User: How can an antibody grip a mostly helical surface where lysines and acidic residues sit beside small nonpolar patches? The target is a thermonuclease family protein from Alphaproteobacteria, possibly one domain of it.

Target: MTCIVDGDTFWLDGQKVRVADINTPEISRPRCALEKAKGDKATARMMQLLNQGPFELARNGRDEDRHGRKLRIVMRGGQSLGDTLIQEGLAEPWIGRRKNWC

Starting Fv: VH: QVQLVQSGSELKKPGASVKVSCKASEYTFTDLIINWVKQAPGQGFEWMGWIFGDTGKPTYAQGFTGRFVFSLDTSVSTAYLQISSLKAEDTATYYCANEVSLYLDYWGQGTTVTVSS VL: DVVMTQTPPSLPVNPGEPASISCRSSQSLLFLGRYNLLHWYLQKPGQSPQLLIYKASNRASGVPDRFSGSGSGTDFTLKISWVEAEDVGVYFCSQSLNPPPTFGGGTKLEIK

In silico complex, binder last:
């Protein structure tokens, strides 16, 4: 059972997954209206991508973050779904800290 | 409230190009997500894509990936739709519209492009 | 693509009477388990579209309270509790959850 949280976080079979290769704009506590708008687009798009078919979860380093979320890259046919969001302007590569989307 | 003012209607021949402008005022242009929407005569709406005001990064609907180019000039708070190699089927009114949290809160007045031999 | 089906395509109404327009989507529009990404626009004769209702039930700024939206999932309704002459035009529903955004075919509201 896949349930979207935001553009870089979802639940899969009772486990919370953080998409490790990207950062998406915040939708719960956005810093500005633009962050909310971009975050909503990223969330809807990731939901659509996850629902289009089977995907694979790959590790890239640690298994979990300090909050217990599984750190995974989401792959389909050798391509990262996170890269798709980056190409569409809905995400940025993860650099270890949250981007200012304002 | 953002205001979007579009350029005037155009009469063109097949094969020509047209560039429709959409000037924003009363708001910071780089905060906008400008969508383009086509309405053929007597028809409903067809979404063409969007462009981010801050990065200028466009996204195109599948049917609009060829002859259609979105661009912007932030120095004059203006977004553009350019259509090249005009065809009769491009005859329509083209709207720019601002997007807020996945809905279009304000639409420009529309620009009618008529392609006639 | 999500298909948006509006009924009726034409709606003649006497002034002062209620009107109801139905919009059905081919997929659920429920977002985050919380709200529906279904929106209503009015295009008055010779004018550009204006936003009436966003997220199924929220009236846009300046929209009279005789307009209301309801529904969830795949079935949505726009209601006008009493029709005025200024309400004539074509009403469109639109979904924005599943790219590309898509629009209903429209409902032309006319005064009898």
């Amino acid at each position: 059972m896949t349930c979207i949280v935001d553009g870089d976080t979802f639940w899969l079979d009772g486990q919370k997954v953080r998409v490790a290769d990207i950062n998406t704009p915040e939708i719960s506590r956005p810093r500005c209206a633009l962050e909310k708008a971009k975050g909503d687009k990223a969330t809807a798009r990731m939901m659509q991508l996850l629902n289009q078919g089977p995907f694979e979860l790959a590790r890239n380093g640690r298994d979990e973050d300090r909050h217990g979320r599984k750190l995974r890259i989401v792959m389909r046919g050798g391509q990262s779904l996170g890269d798709t969001l980056i190409q569409e302007g809905l995400a940025e590569p993860w650099i270890g800290r949250r981007k200012n989307w304002c | 409230q953002v205001q979007l003012v579009q350029s005037g209607s155009e009469l063109k021949k097949p094969g020509a190009s047209v560039k429709v402008s959409c000037k924003a005022s009363e708001y910071t242009f780089t905060d906008l997500i400008i969508n383009w929407v086509k309405q053929a005569p007597g028809q409903g709406f067809e979404w063409m894509g969007w462009i981010f005001g801050d990065t200028g990064k466009p996204t195109y609907a599948q049917g609009f990936t060829g002859r259609f180019v979105f661009s912007l000039d932030t120095s004059v708070s203006t977004a553009y739709l350019q259509i090249s190699s005009l065809k009769a089927e491009d005859t329509a009114t083209y709207y720019c519209a601002n997007e807020v949290s996945l809905y279009l809160d304000y639409w420009g007045q529309g620009t009618t492009v008529t392609v006639s031999s | 693509d999500v298909v948006m089906t509006q009924t009726p395509p034409s709606l003649p109404v006497n002034p002062g009477e209620p009107a109801s327009i139905s919009c059905r989507s081919s997929q659920s529009l429920l977002f985050l388990g919380r709200y529906n990404l279904l929106h209503w626009y009015l295009q008055k004769p010779g004018q550009s579209p204006q936003l009436l209702i966003y997220k199924a039930s929220n009236r846009a700024s300046g929209v009279p309270d005789r307009f209301s939206g309801s529904g969830s999932g795949t079935d949505f309704t726009l209601k006008i509790s009493w029709v005025e002459a200024e309400d004539v035009g074509v009403y469109f529903c639109s979904q924005s959850l599943n790219p590309p955004p898509t629009f209903g075919g429209g409902t032309k509201l006319e005064i009898k």

Reply: It has to pair charges while covering hydrocarbon, including the lysine stems. At the start, heavy D54 and E99 form salt bridges with target K38 and K41 respectively, flanked by aromatic and aliphatic side chains. Numbering runs sequentially along each chain, without an antibody scheme. The structures and binding effects here are computed, so experiments might disagree. Each step is compared with the template, the best design so far.

User: Should heavy L102→G be avoided?

Reply: Yes, predicted binding drops sharply. This CDR-H3 leucine rests against target D40 and K41, and with glycine the complex cannot be placed reliably. Losing the side chain probably leaves a gap and loosens the loop.

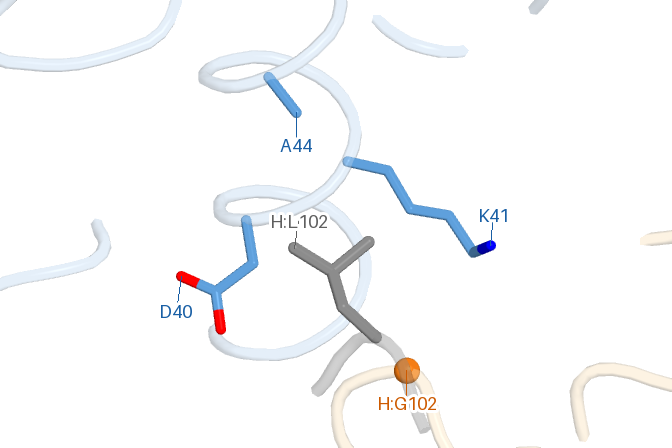
Heavy L102→G, with the old side chain in gray, the new residue in orange, and target D40, K41 and A44 in blue. Only one of the repeated predictions is pictured each time, with dashes for its possible hydrogen bonds; the text goes by what most predictions agree on, which may be fewer bonds.

User: Up, down or flat: how does heavy D54→N + light L97→A affect binding?

Reply: Far down, in the prediction, with no dependable pose. Heavy D54 in CDR-H2 loses the charge that pairs with target K38, while light L97 in CDR-L3 only grazes target A44 and M47. The salt bridge is the likelier loss, but this step cannot separate the mutations.

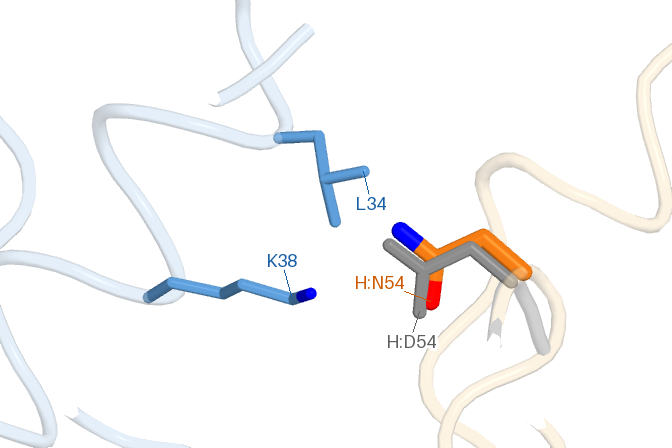
Heavy D54→N laid onto the template's pose, near target L34 and K38.

User: Does binding get worse or better with heavy K57→S + light N98→Y?

Reply: Worse, the model suggests. Heavy K57 in CDR-H2 hydrogen-bonds to the backbone of target Q87 and lies along E88 and G89, whereas the short serine just brushes G89. In CDR-L3, light N98 skims target Q48, and tyrosine only skims M47 and Q48. Lost reach with little compensation may explain the decline.

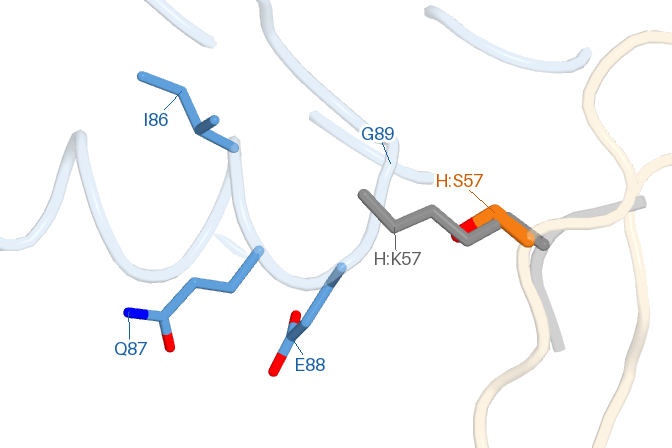
Heavy K57→S beside target I86, Q87, E88 and G89.

User: Should heavy T30→L + heavy F52→E be avoided?

Reply: Yes, modelled binding falls steeply, and no clear pose emerges. Heavy T30 in CDR-H1 hardly reaches target L34, but heavy F52 in CDR-H2 covers target K38, K41 and G89. Glutamate complements lysine's charge, yet probably cannot replace a ring lying against its stem. Either mutation may contribute.

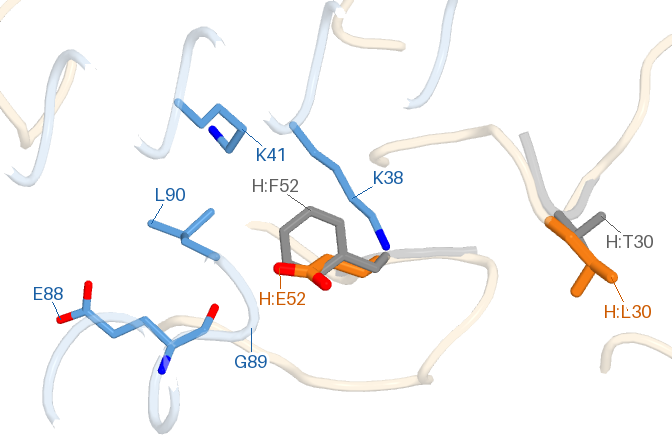
Heavy T30→L + heavy F52→E laid onto the template's pose, with target K38, K41 and G89.

User: Up, down or flat for heavy F52→K + light Y35→W?

Reply: Predicted to go far down. Lysine replaces the same ring with a positive charge near target K38 and K41. Tryptophan enlarges light Y35, a CDR-L1 residue at the fringe of target K36 and D40. Repulsion, lost packing and crowding are all plausible, but the pose is too uncertain to decide.

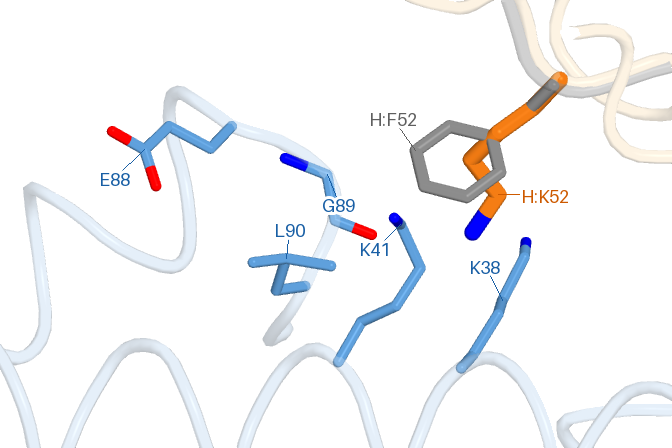
Heavy F52→K laid onto the template's pose, near target K38, K41 and G89.

User: Is binding worse or better with heavy I33→L + light F31→A?

Reply: Much worse, by the calculation, and the pose is unresolved. Heavy I33 in CDR-H1 sits against target L34 and K41, and light F31 in CDR-L1 covers target T43 and A44. Leucine shifts a branch and alanine removes a ring, so packing may suffer on both chains.

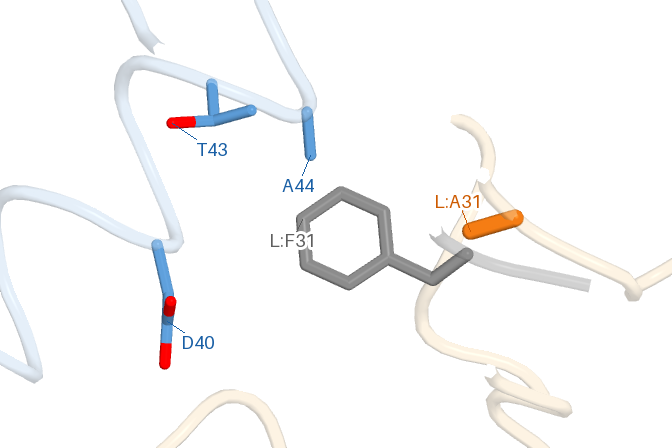
Light F31→A laid onto the template's pose, by target D40, T43 and A44.

User: Should heavy D54→E be avoided?

Reply: Yes, expected binding drops heavily. Glutamate keeps the charge that aspartate offers target K38, yet no trustworthy pose remains. The extra methylene probably misplaces the carboxylate, which suggests that charge alone is insufficient here.

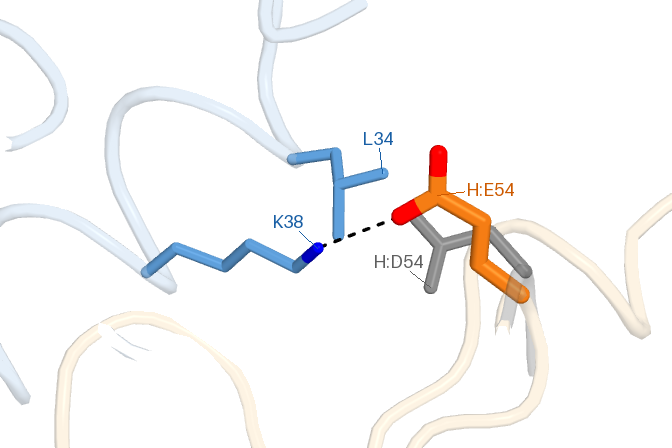
Heavy D54→E with target L34 and K38.

User: Does heavy S101→T send binding up, down or leave it flat?

Reply: Flat, as modelled. This CDR-H3 serine hydrogen-bonds to target D40. Threonine, with its added methyl, leans on target K36 instead, while heavy F52 picks up target L90. The trade appears even, and the starting design remains the template.

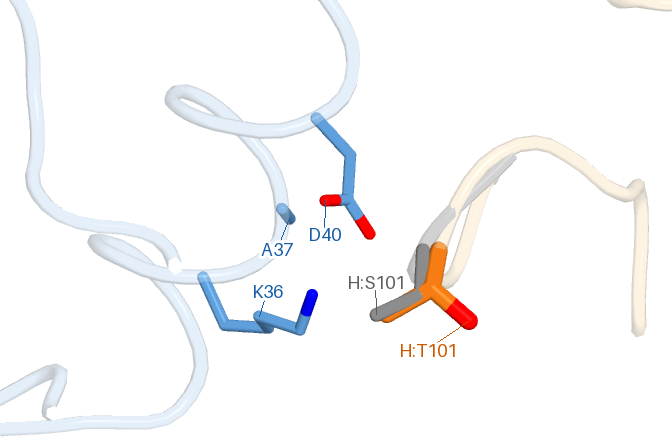
Heavy S101→T near target K36, A37 and D40.

User: Worse or better with light P99→I?

Reply: Better, the prediction says. This CDR-L3 proline rests on target Q48 and makes a backbone hydrogen bond to it. Isoleucine keeps that bond and settles against target R45, while heavy W50 gains contact with target L90. A branched hydrocarbon plausibly suits the arginine's stem. This variant becomes the template.

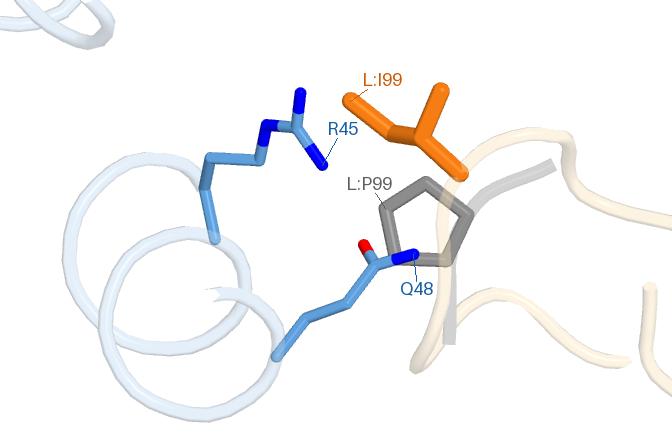
Light P99→I beside target R45 and Q48.

User: Should light A60→F + light P101→A be avoided?

Reply: No, it boosts predicted binding. Neither light position 60 in CDR-L2 nor 101 in CDR-L3 touches the target steadily, before or after, so the contacts do not explain the gain. Both mutations join light I99 in the template, their separate contributions unknown.

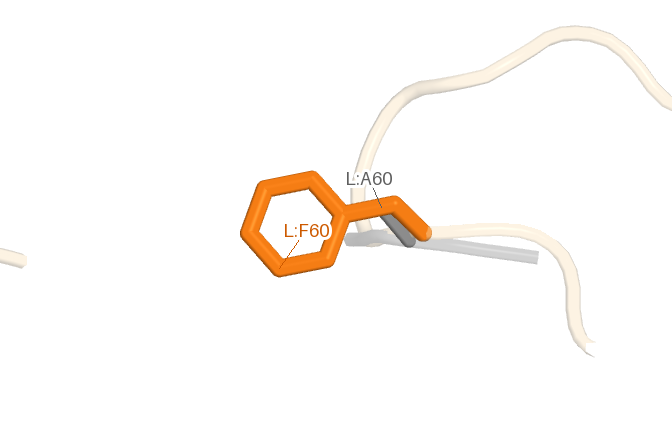
Light A60→F, with no target residue close enough to draw.

User: Up, down or flat with light F31→Y?

Reply: Flat, by prediction. Tyrosine preserves the ring's contacts with target T43 and A44 and adds packing and a hydrogen bond to D40. The cost of stripping water from those polar groups may cancel the benefit. The template keeps phenylalanine.

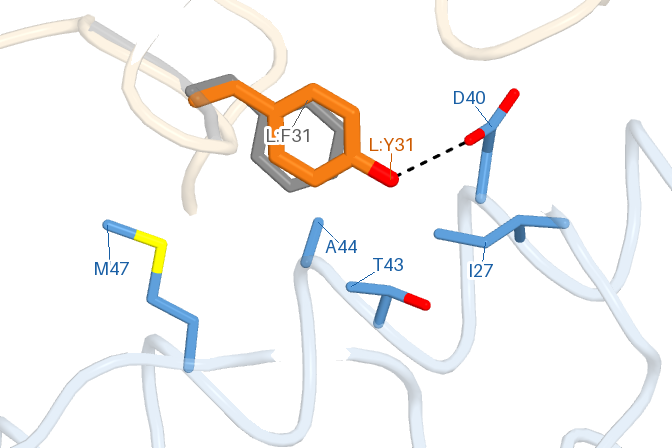
Light F31→Y with target D40, T43 and A44.

User: Does light L97→R make binding worse or better?

Reply: Most likely neither, according to the model. In this template, the leucine lies against target M47. Arginine retains that contact and hydrogen-bonds to the backbone of target A44, but confining a flexible, charged side chain may offset the new bond. Leucine stays.

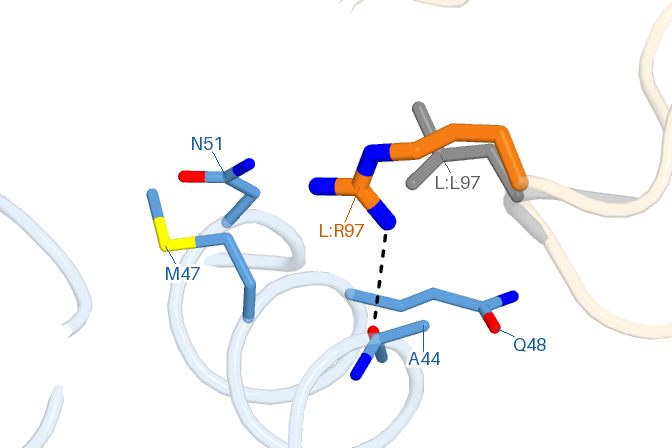
Light L97→R near target A44, M47 and Q48.

User: Should heavy D54→N be avoided on its own?

Reply: Yes, computed binding drops. The salt bridge to target K38 becomes a hydrogen bond from a neutral amide. Together with the glutamate result, this suggests that aspartate's charge and length both matter. The drop is milder than with light L97→A included, though the template has also changed since then.

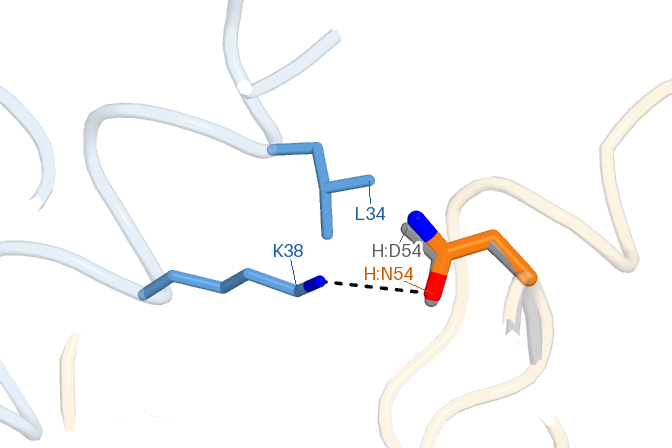
Heavy D54→N beside target L34 and K38.

User: Up, down or flat for heavy T59→P + light L32→Y?

Reply: Steeply down, as predicted, without a reliable pose. Heavy T59 in CDR-H2 hydrogen-bonds to the backbone of target E88, and proline has no donor and constrains the chain. Light L32 in CDR-L1 lightly meets target I4, V5, I27 and T43, where tyrosine may be too bulky. Either could be responsible.

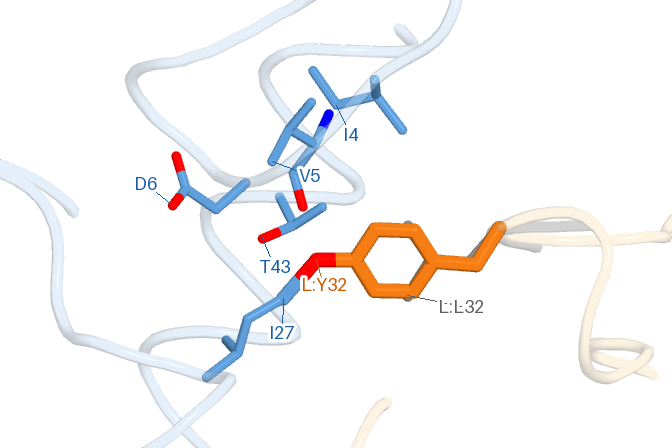
Light L32→Y among target I4, V5, I27 and T43.

User: Is binding worse or better with light F31→R + light L32→R?

Reply: Far worse, the model indicates, with no settled pose. Light F31 covers target T43 and A44, and light L32 borders the largely nonpolar patch around target I4. Two adjacent positive charges probably suit that surface poorly, even with target D40 nearby.

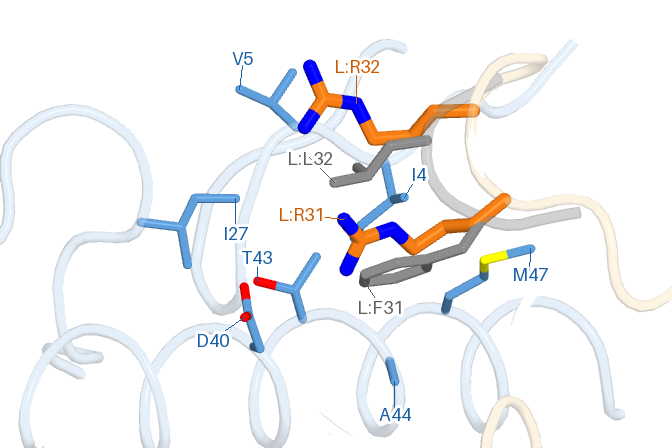
Light F31→R + light L32→R laid onto the template's pose, near target I4, D40, T43 and A44.

User: Which design comes out best, and what does this target want?

Reply: The best carries light P99→I + light A60→F + light P101→A. It is predicted to bind far better than the start, with a confidently modelled interface.

Final Fv: VH: QVQLVQSGSELKKPGASVKVSCKASEYTFTDLIINWVKQAPGQGFEWMGWIFGDTGKPTYAQGFTGRFVFSLDTSVSTAYLQISSLKAEDTATYYCANEVSLYLDYWGQGTTVTVSS VL: DVVMTQTPPSLPVNPGEPASISCRSSQSLLFLGRYNLLHWYLQKPGQSPQLLIYKASNRFSGVPDRFSGSGSGTDFTLKISWVEAEDVGVYFCSQSLNIPATFGGGTKLEIK

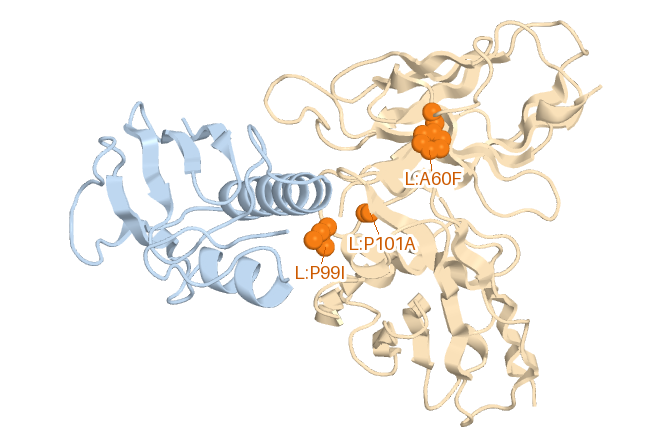
The final complex, with the target in pale blue, the binder in pale orange and the side chains that differ from the start as orange spheres.

The predictions favor acids paired with the target lysines: a short aspartate at heavy 54 for K38, and heavy E99 for K41. Around them they favor nonpolar cover, with aromatic heavy W50 and F52 over the lysines and target L90, heavy I33 on target L34, and heavy L102 across target D40, K41 and A44. Long heavy K57 and hydrogen-bonding heavy T59 hold the target's Q87 to G89 stretch. On the light chain, they favor an aromatic ring at 31 over target T43 and A44, and a branched hydrocarbon at 99 against target R45.

Single mutations support the choices of heavy D54, heavy L102 and light I99 most directly, while the roles of heavy W50 and E99 rest on contacts alone. Heavy 101 tolerates threonine, light 31 tyrosine and light 97 arginine, so an extra hydrogen bond need not improve predicted binding. The predictions argue against lengthening or neutralizing heavy D54 and against stripping heavy L102. Less certainly, because those mutations come in pairs, they also disfavor charge at heavy 52 or light 31 and 32, a short side chain at heavy 57 or light 31, and proline at heavy 59.